# Nanobody design against a Rieske 2Fe-2S domain protein

The target was the Rieske 2Fe-2S domain-containing protein from Candidatus Uhrbacteria bacterium, possibly a single domain of it.

Target sequence: MEERKVFVGKTTEIPAGGMKKFKLGFRSALVVAVGTRFKAYYDFCTHQGGALKIKDGQFECLRHFSTFDLETGARRAGQAPEGSSLTEIPLVCEGEDIFVMWTPPE

Starting nanobody (VHH), numbered sequentially along the chain: QVQLQESGGGLVQPGGSLRLSCAASGSTIRNLYVGWYRQAPGKQREPVAISSPGGILNYAEPVKGRFTISRDNAQNKVYLQMNSLKPEDTAVYYCWLYDSVLGRDSWGQGTQVTVSS

Predicted structure:
Amino acid sequence: MEERKVFVGKTTEIPAGGMKKFKLGFRSALVVAVGTRFKAYYDFCTHQGGALKIKDGQFECLRHFSTFDLETGARRAGQAPEGSSLTEIPLVCEGEDIFVMWTPPE
Amino acid sequence: QVQLQESGGGLVQPGGSLRLSCAASGSTIRNLYVGWYRQAPGKQREPVAISSPGGILNYAEPVKGRFTISRDNAQNKVYLQMNSLKPEDTAVYYCWLYDSVLGRDSWGQGTQVTVSS
């Protein structure tokens, strides 16, 4: 499987503390602005699935109301096991363009 | 463009029941997360019950076994049946829609539920 650089959007599209959702194949993913930096994660709560929303500066899982840190993806509170985290996707910015590095499944 | 109108709130004694309704317009709810949040005085708004587009239901721990969320995609409505109400359930209840593809919320104006002894 060959790694691909996938365009996600422009940095100017995402206000601080906001996010943009996108697709990687059949999977849902998101990019979030944390200060002046950007982080990407699969839009999938690692406990039992479920989409994510931002609430009070943290991710909130819509299936179990567990919360995760925007910068690290680490579990902060709720039913998800302590020590668990969201799955991060490697991200690179080239000027105002945001890309993720993704290896498609077989 | 999406508008949500709650109804069914009011004053009820502990142990009583209420049924909240939410009428959505400006978008169909079939492919959306739908739910209810609440906010008590001096507290942050918190989730109560959520139904995924596929019908997976999720409840906050304090309300499990007492509250039931349901949706009617054909009539574009969301409901919350609240049984065995406690003073701790006193709050403004907000109808909520979420497009998980776009990451976009829509909120109603809220309906007051008061449980007093």
């Amino acid at each position: 499987m060959e790694e691909r650089k996938v365009f996600v959007g422009k940095t100017t599209e995402i206000p601080a503390g906001g996010m943009k959702k996108f697709k990687l194949g059949f999977r849902s993913a998101l990019v979030v602005a944390v200060g002046t930096r950007f982080k990407a994660y699969y839009d999938f709560c690692t406990h039992q699935g479920g989409a994510l929303k931002i609430k009070d500066g943290q991710f909130e899982c819509l299936r179990h109301f567990s919360t995760f840190d925007l910068e690290t993806g680490a579990r902060r509170a709720g039913q998800a096991p302590e020590g668990s985290s969201l799955t991060e996707i490697p991200l690179v910015c080239e000027g105002e363009d945001i890309f993720v590095m993704w290896t498609p499944p077989e | 463009q999406v508008q949500l109108q709650e109804s069914g709130g009011g004053l009820v004694q502990p142990g009583g029941s209420l049924r909240l309704s939410c009428a959505a317009s400006g978008s169909t709810i079939r492919n959306l997360y739908v739910g209810w949040y609440r906010q008590a005085p001096g507290k942050q708004r918190e989730p109560v019950a959520i139904s995924s587009p596929g019908g997976i239901l999720n409840y906050a721990e304090p309300v499990k076994g007492r509250f039931t969320i349901s949706r009617d995609n054909a009539q574009n409505k969301v409901y919350l049946q609240m049984n065995s109400l406690k003073p701790e359930d006193t709050a403004v209840y907000y109808c909520w829609l979420y497009d998980s593809v776009l990451g976009r919320d829509s909120w109603g104006q809220g309906t007051q539920v008061t449980v007093s002894s």

All structures and effects here were computed, with each effect derived by comparing predicted interfaces, and none was measured.

## CDR3 and CDR2

The first design changed tyrosine 98 to aspartate in the nanobody's CDR3. This variant was predicted to bind the target less tightly than the starting design. Neither could be placed on the target with confidence, so no particular contact explained the difference. The edit exchanged a large aromatic side chain for a short, charged one, and it was not kept.

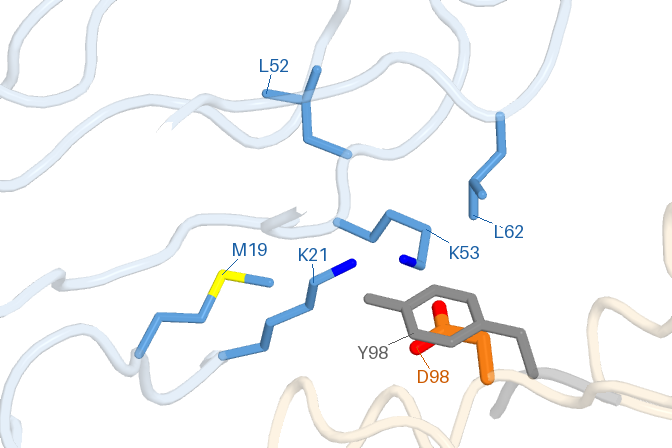
Tyrosine 98 to aspartate, with the old side chain in gray, the new one in orange, and target residues Met19, Lys21, Leu52, Lys53 and Leu62 in blue. These views use one predicted model apiece and draw its polar contacts as dashes; the discussion ignores those that don't recur across predictions.

Next came asparagine 58 to aspartate in CDR2, a probable improvement on the target. Where the starting design had no reliable pose, this one settled into a defined position. The nanobody's Asp58 lay against the target's Arg63 and Phe65, formed a salt bridge with Arg63 and made a hydrogen bond to the backbone of His64. Asparagine and aspartate are nearly the same shape, so the new negative charge, facing an arginine, was the likely source of the gain. The edit was carried forward.

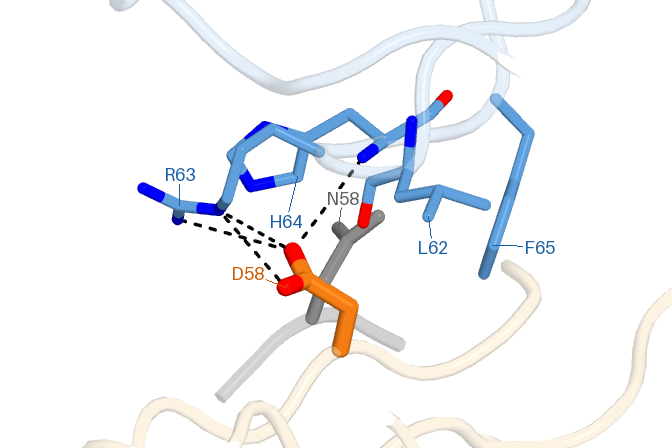
Asparagine 58 to aspartate, shown with target residues Leu62, Arg63, His64 and Phe65.

In terms of predicted binding, serine 100 to asparagine in CDR3 was an improvement over the best design so far. Ser100 had reached the target's Lys21 through a backbone hydrogen bond, whereas Asn100 bonded to it through its side chain. An amide oxygen is a good acceptor for a lysine's amino group, which may have accounted for the gain. The nanobody's Tyr98 stopped resting on the target's Leu52, but the design came out ahead regardless, and Asn100 was kept.

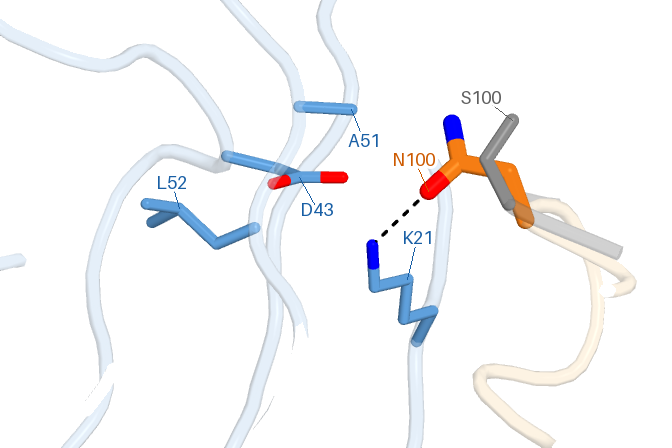
Serine 100 to asparagine, shown with target residues Lys21, Asp43, Ala51 and Leu52.

The variant that then took asparagine 100 to proline was expected to bind far less tightly than the best design so far. Asn100 had supplied a hydrogen bond to the target's Lys21, and with proline the whole complex became uncertain. Proline has no polar side chain to offer a lysine, and its ring also restricts the backbone. Either property could have upset a loop that had engaged Lys21 with both serine and asparagine. Asn100 stayed.

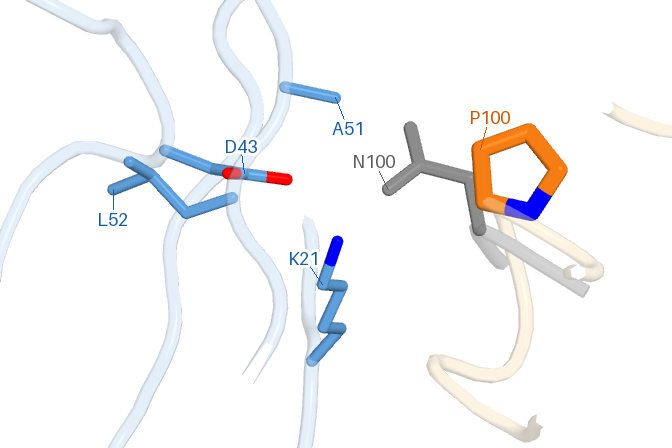
Asparagine 100 to proline, shown with target residues Lys21, Asp43, Ala51 and Leu52.

## The surface facing Leu62, Arg63 and Phe65

One design combined two CDR2 edits, serine 52 to asparagine and aspartate 58 to asparagine. Their joint effect on the target was a probable wash. Position 52 made no consistent contact with either side chain. Asn58 still leaned on the target's Arg63 but gave up the salt bridge and the hydrogen bonds to His64, and the nanobody's Ile56 also lost contact with Arg63.

The contacts did not explain why these losses cost so little, given that aspartate had earlier done better than asparagine. Asn52 might have compensated indirectly, but it was never tested alone. Neither edit was kept.

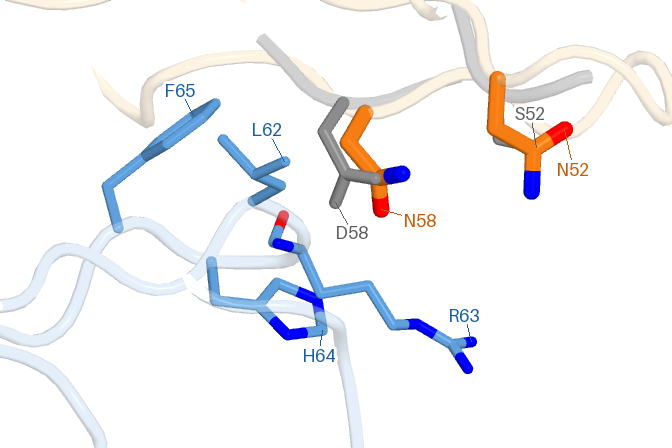
Serine 52 to asparagine and aspartate 58 to asparagine, shown with target residues Leu62, Arg63, His64 and Phe65.

For modelled binding, tyrosine 59 to phenylalanine in CDR2 was neither a gain nor a loss. Both rings only grazed the target's Phe65. The edit removed just the hydroxyl group, which apparently did little for the interface, and the best design so far retained Tyr59.

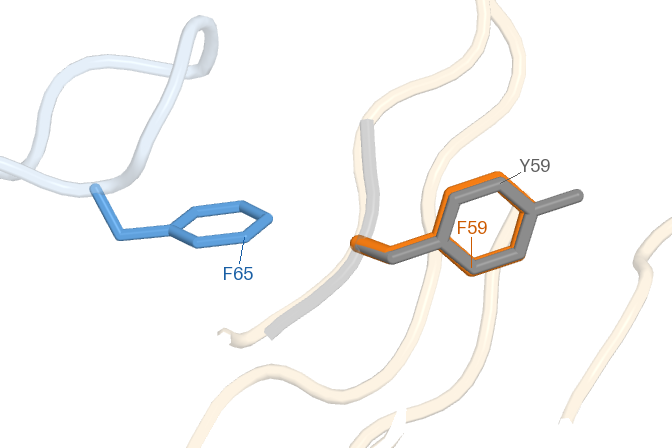
Tyrosine 59 to phenylalanine, shown with the target's Phe65.

A variant carrying both tyrosine 33 to arginine in CDR1 and isoleucine 50 to threonine in CDR2 was predicted to bind much less tightly than the best design so far. Tyr33 had rested on the target's Leu62, and Ile50 on both Leu62 and Phe65. After the edits, no dependable pose emerged. Putting a charge and a hydroxyl group against this hydrophobic patch probably suited it poorly, although the loss could not be assigned to either edit alone. Both were dropped.

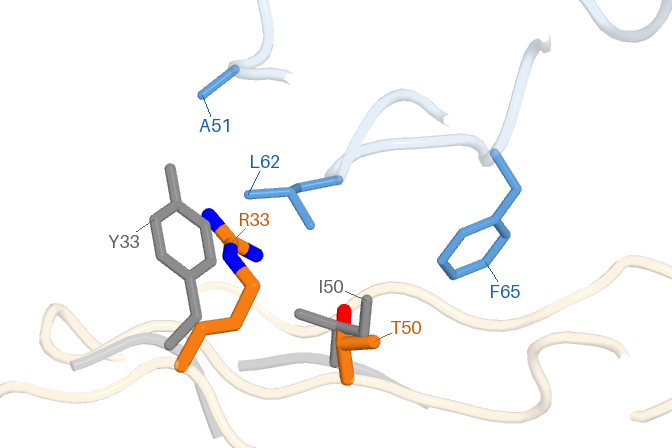
Tyrosine 33 to arginine and isoleucine 50 to threonine, shown with target residues Ala51, Leu62 and Phe65.

## The Met19 and Phe65 sides of the site

Glycine 103 to leucine in CDR3 was a probable impairment on the target, and a large one. Gly103 had sat just within reach of the target's Met19 and Lys21, while the leucine variant could not be positioned reliably. Glycine takes up almost no room, so a bulky, branched replacement may have crowded that spot or changed the shape of the loop. The edit was not kept.

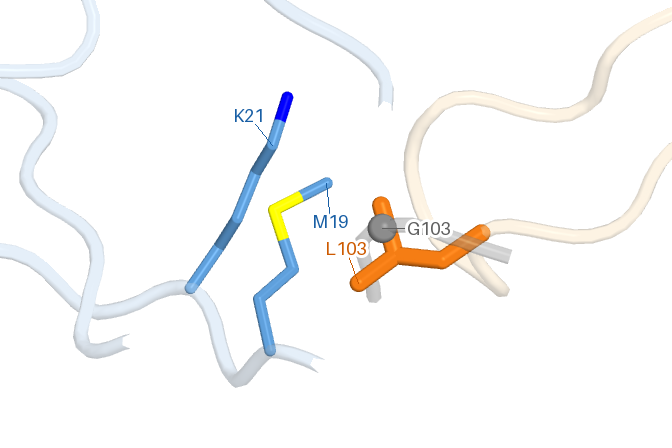
Glycine 103 to leucine, shown with target residues Met19 and Lys21.

As far as predicted binding went, isoleucine 50 to valine in CDR2 was a step forward from the best design so far. Ile50 had touched the target's Leu62 and Phe65, whereas Val50 touched only Phe65. Valine is shorter by one carbon but remains hydrophobic, unlike the similarly sized threonine in the earlier pair. The smaller side chain may have let the surrounding residues seat better, though the contacts alone did not explain the gain. Val50 was carried forward.

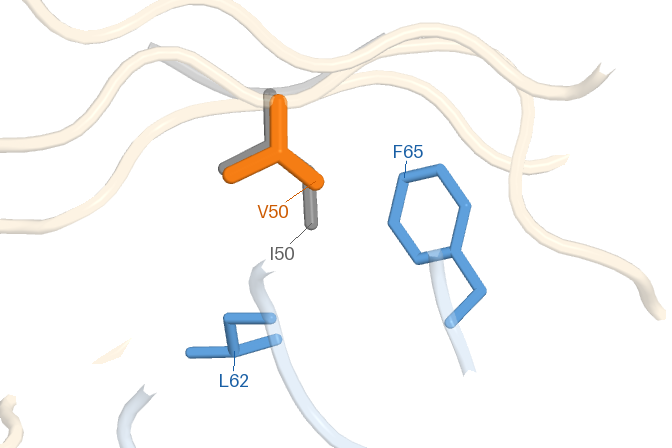
Isoleucine 50 to valine, shown with target residues Leu62 and Phe65.

The tyrosine 59 to methionine variant was expected to bind the target less tightly than the best design so far. Like tyrosine, methionine made only glancing contact with the target's Phe65. The visible difference was next door, where the nanobody's Asp58 lost its hydrogen bond to the backbone of the target's His64. That suggested position 59 could influence its neighbour, without establishing the cause of the decline. Tyr59 remained.

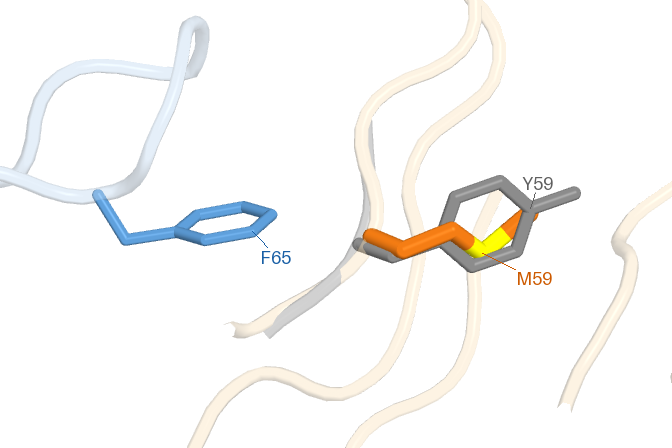
Tyrosine 59 to methionine, shown with the target's Phe65.

## Around Lys21, Lys53 and Leu62

Glycine 103 to leucine was tried again, now alongside Val50, and was a probable severe impairment. This time the model gave a pose, in which Leu103 pressed against the target's Met19, Lys20 and Lys21, far more contact than glycine had made. However, the nanobody's Tyr98 lost its hydrogen bonds to Lys21 and to the backbone of Leu52, and Asp58 lost its bond to the backbone of His64. The leucine seemed to gain its own contacts by pushing the rest of the interface out of alignment. It was again left out.

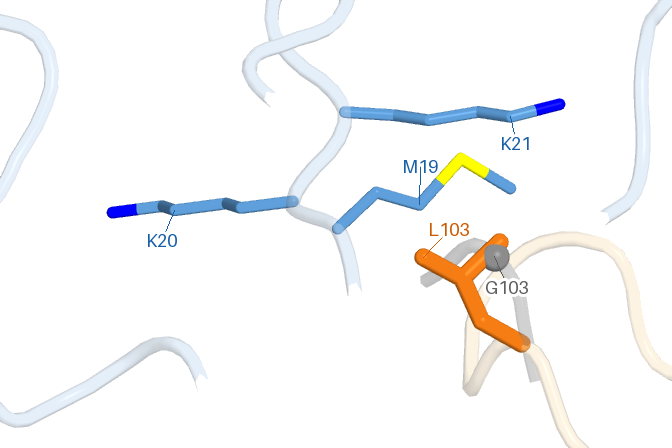
Glycine 103 to leucine in the Val50 design, shown with target residues Met19, Lys20 and Lys21.

In terms of computed binding, tyrosine 98 to isoleucine was a long step backward from the best design so far. Tyr98 had been doing two jobs: it lay against the target's Lys53 and Leu62, and it hydrogen bonded to Lys21 and the backbone of Leu52. With isoleucine, the model found no convincing placement for the nanobody. Isoleucine lacks both the flat ring and the hydroxyl group, so hydrophobicity alone appeared insufficient here. Tyr98 was retained.

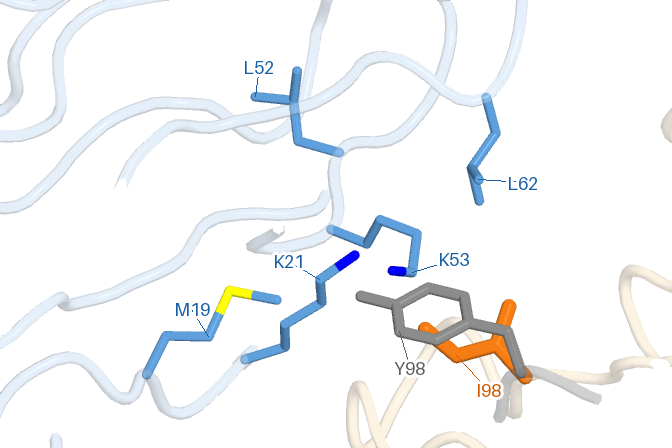
Tyrosine 98 to isoleucine, shown with target residues Met19, Lys21, Leu52, Lys53 and Leu62.

The tyrosine 33 to leucine variant was predicted to bind far more weakly than the best design so far. The CDR1 tyrosine had covered the target's Leu62, and without it the pose became unreliable. Leucine is a reasonable chemical partner for another leucine, so the loss suggested that the reach or broad face of the aromatic ring mattered. That reading also fitted the earlier design containing Arg33. The tyrosine stayed.

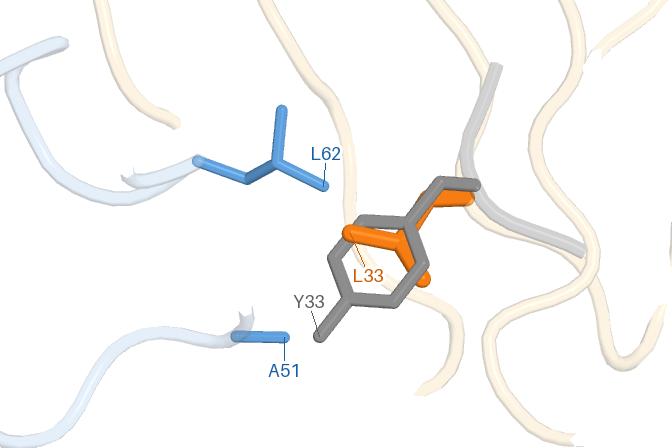
Tyrosine 33 to leucine, shown with target residues Ala51 and Leu62.

Tyrosine 98 to arginine was a probable heavy loss on the target. The tyrosine's hydrogen bonds and its contacts with the target's Lys53 and Leu62 gave way to a complex that could not be modelled with confidence. Arginine is long and can donate hydrogen bonds, but it would have brought a positive charge close to the target's Lys21 and Lys53. Since aspartate and isoleucine had also fared worse, the broader inference was that this site favoured a ring with a polar tip. The edit was discarded.

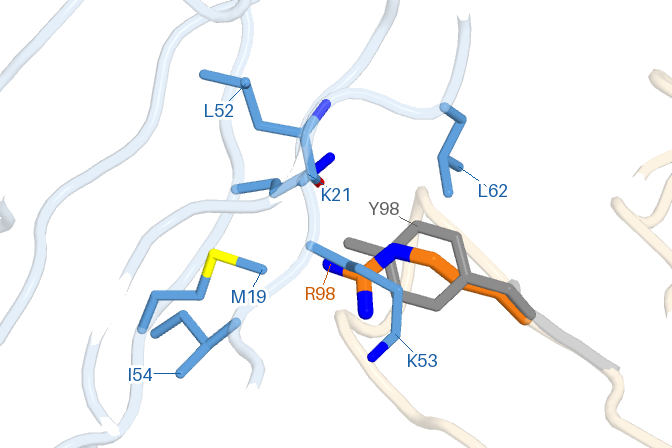
Tyrosine 98 to arginine, with the variant laid onto the earlier design's pose, beside target residues Met19, Lys21, Leu52, Lys53, Ile54 and Leu62.

The next design paired glycine 103 to alanine with aspartate 105 to glutamate, both in CDR3. In predicted binding, it was an improvement over the best design so far. Ala103 nestled against the target's Met19 and Lys21, which glycine had only brushed. Glu105 kept the salt bridge that aspartate had made with the target's Lys53 and, being one carbon longer, also lay against that lysine.

A methyl group may have filled a space too small for leucine, and the longer acid may have fitted Lys53 better. No design separated the two edits, so the credit belonged to the pair, and both were carried forward.

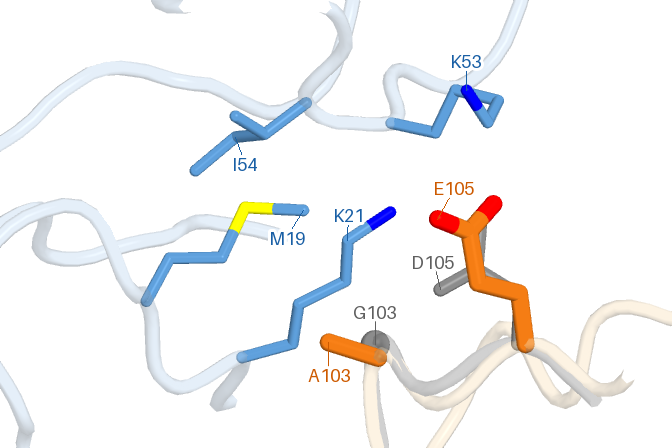
Glycine 103 to alanine and aspartate 105 to glutamate, shown with target residues Met19, Lys21, Lys53 and Ile54.

The glutamate 105 to proline variant was expected to bind much less tightly than the best design so far. It removed the side chain that had paired with the target's Lys53, and no trustworthy pose remained. Both aspartate and glutamate had formed that salt bridge, so losing the charge was a plausible cause. Proline could also have distorted CDR3, and this design could not distinguish the two effects. Glu105 was kept.

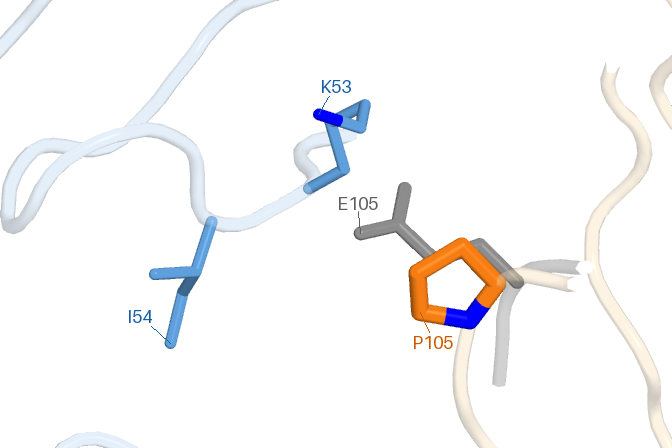
Glutamate 105 to proline, with the variant laid onto the earlier design's pose, beside target residues Lys53 and Ile54.

## CDR2 along Arg63 and Phe65

Isoleucine 56 to leucine in CDR2 was a probable wash on the target. Both side chains rested on the target's Arg63, whose hydrocarbon stem can serve as a nonpolar surface. The two residues are the same size, and their different branching seemed to matter little. The best design so far kept Ile56.

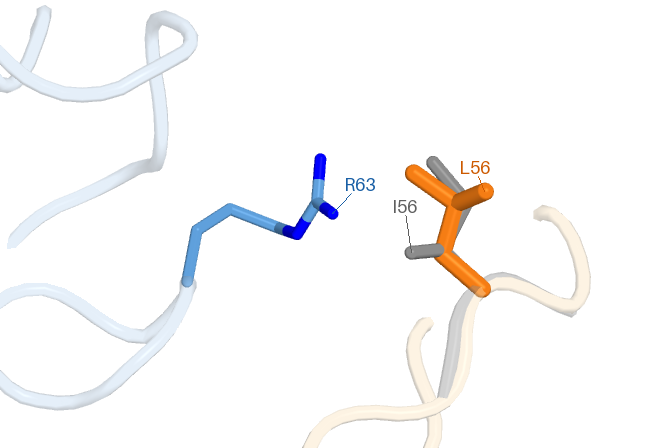
Isoleucine 56 to leucine, shown with the target's Arg63.

For predicted binding, tyrosine 59 to asparagine was neither better nor worse than the best design so far. Asn59 skimmed the target's Phe65 as the other residues at this position had, and the nanobody's Asp58 again lost its hydrogen bond to the backbone of His64. Because that bond disappeared here at no evident cost, its loss was not enough to explain the methionine result. Tyr59 stayed in place.

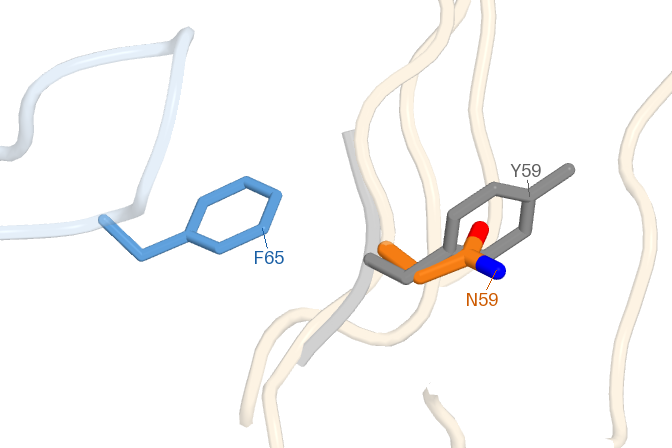
Tyrosine 59 to asparagine, shown with the target's Phe65.

The aspartate 58 to leucine variant was predicted to bind the target less tightly than the best design so far. Leu58 still lay against the target's Arg63 and Phe65, but it could form neither the salt bridge with Arg63 nor the hydrogen bonds to the backbone and side chain of His64. The nanobody's Ile56 also came away from Arg63. Polar contacts therefore seemed to add something beyond filling the space, although the unchanged outcome for the Asn52 and Asn58 pair showed that the charge was not always essential. Asp58 was retained.

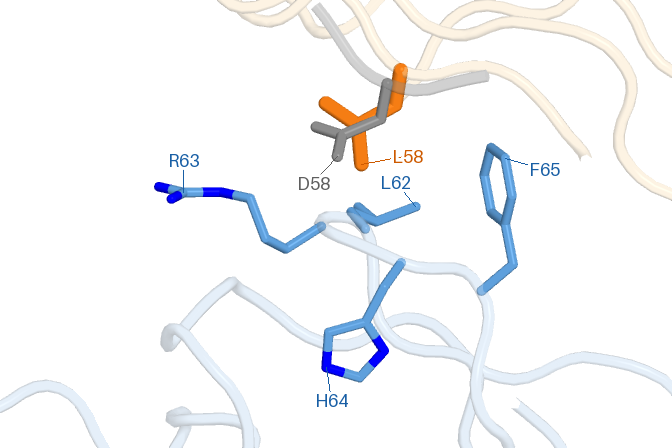
Aspartate 58 to leucine, shown with target residues Leu62, Arg63, His64 and Phe65.

## The resulting complex

The best design overall was the one that introduced Ala103 and Glu105. It carried five edits: isoleucine 50 to valine, asparagine 58 to aspartate, serine 100 to asparagine, glycine 103 to alanine and aspartate 105 to glutamate. It was predicted to bind far better than the starting nanobody, and its interface was modelled with confidence.

Its sequence was: QVQLQESGGGLVQPGGSLRLSCAASGSTIRNLYVGWYRQAPGKQREPVAVSSPGGILDYAEPVKGRFTISRDNAQNKVYLQMNSLKPEDTAVYYCWLYDNVLARESWGQGTQVTVSS

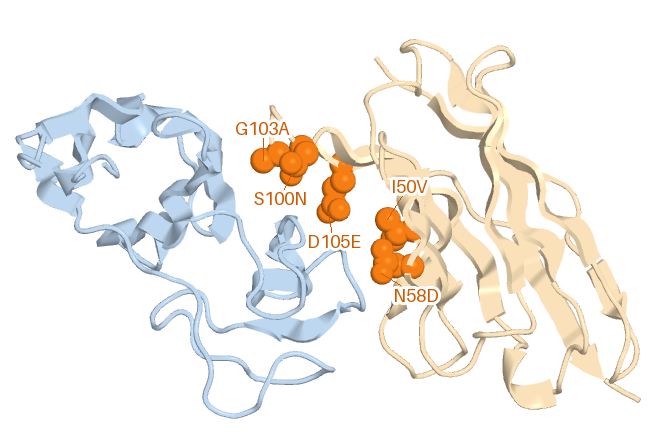
The whole final complex, with the target in pale blue, the nanobody in pale orange and the side chains that differ from the start as orange spheres.

## What the predictions favoured

Along the target strands bearing Lys21 and Lys53, the predictions favoured hydrogen bond partners and a complementary charge from CDR3. That meant tyrosine at nanobody position 98, asparagine at 100 and an acid at 105, with a small residue at 103 against the target's Met19. Glu105 and Ala103 were supported only as a pair.

Around the target's Leu62 and Phe65, they favoured an aromatic ring at nanobody position 33 and a compact hydrophobic residue at 50. The loop bearing Arg63 and His64 was best served by aspartate at 58, with either isoleucine or leucine at 56. Position 59 was peripheral and accepted phenylalanine or asparagine, though methionine did worse.

Several unedited nanobody residues completed the modelled interface, so their preferences went untested. Trp96 in CDR3 lay against the target's Lys53 and Leu62. In the framework, Tyr37 and Arg45 engaged the target's Lys55, Tyr37 and Pro47 met Glu60, Pro47 and Ala60 touched Phe65, and Glu61 hydrogen bonded to Gln79.

The predictions argued against replacing Tyr33 or Tyr98 with nonaromatic residues, putting proline at 100 or 105, and using a purely hydrophobic side chain at 58. They also disfavoured bulk at 103, where leucine's extra contacts came at the expense of hydrogen bonds across the interface.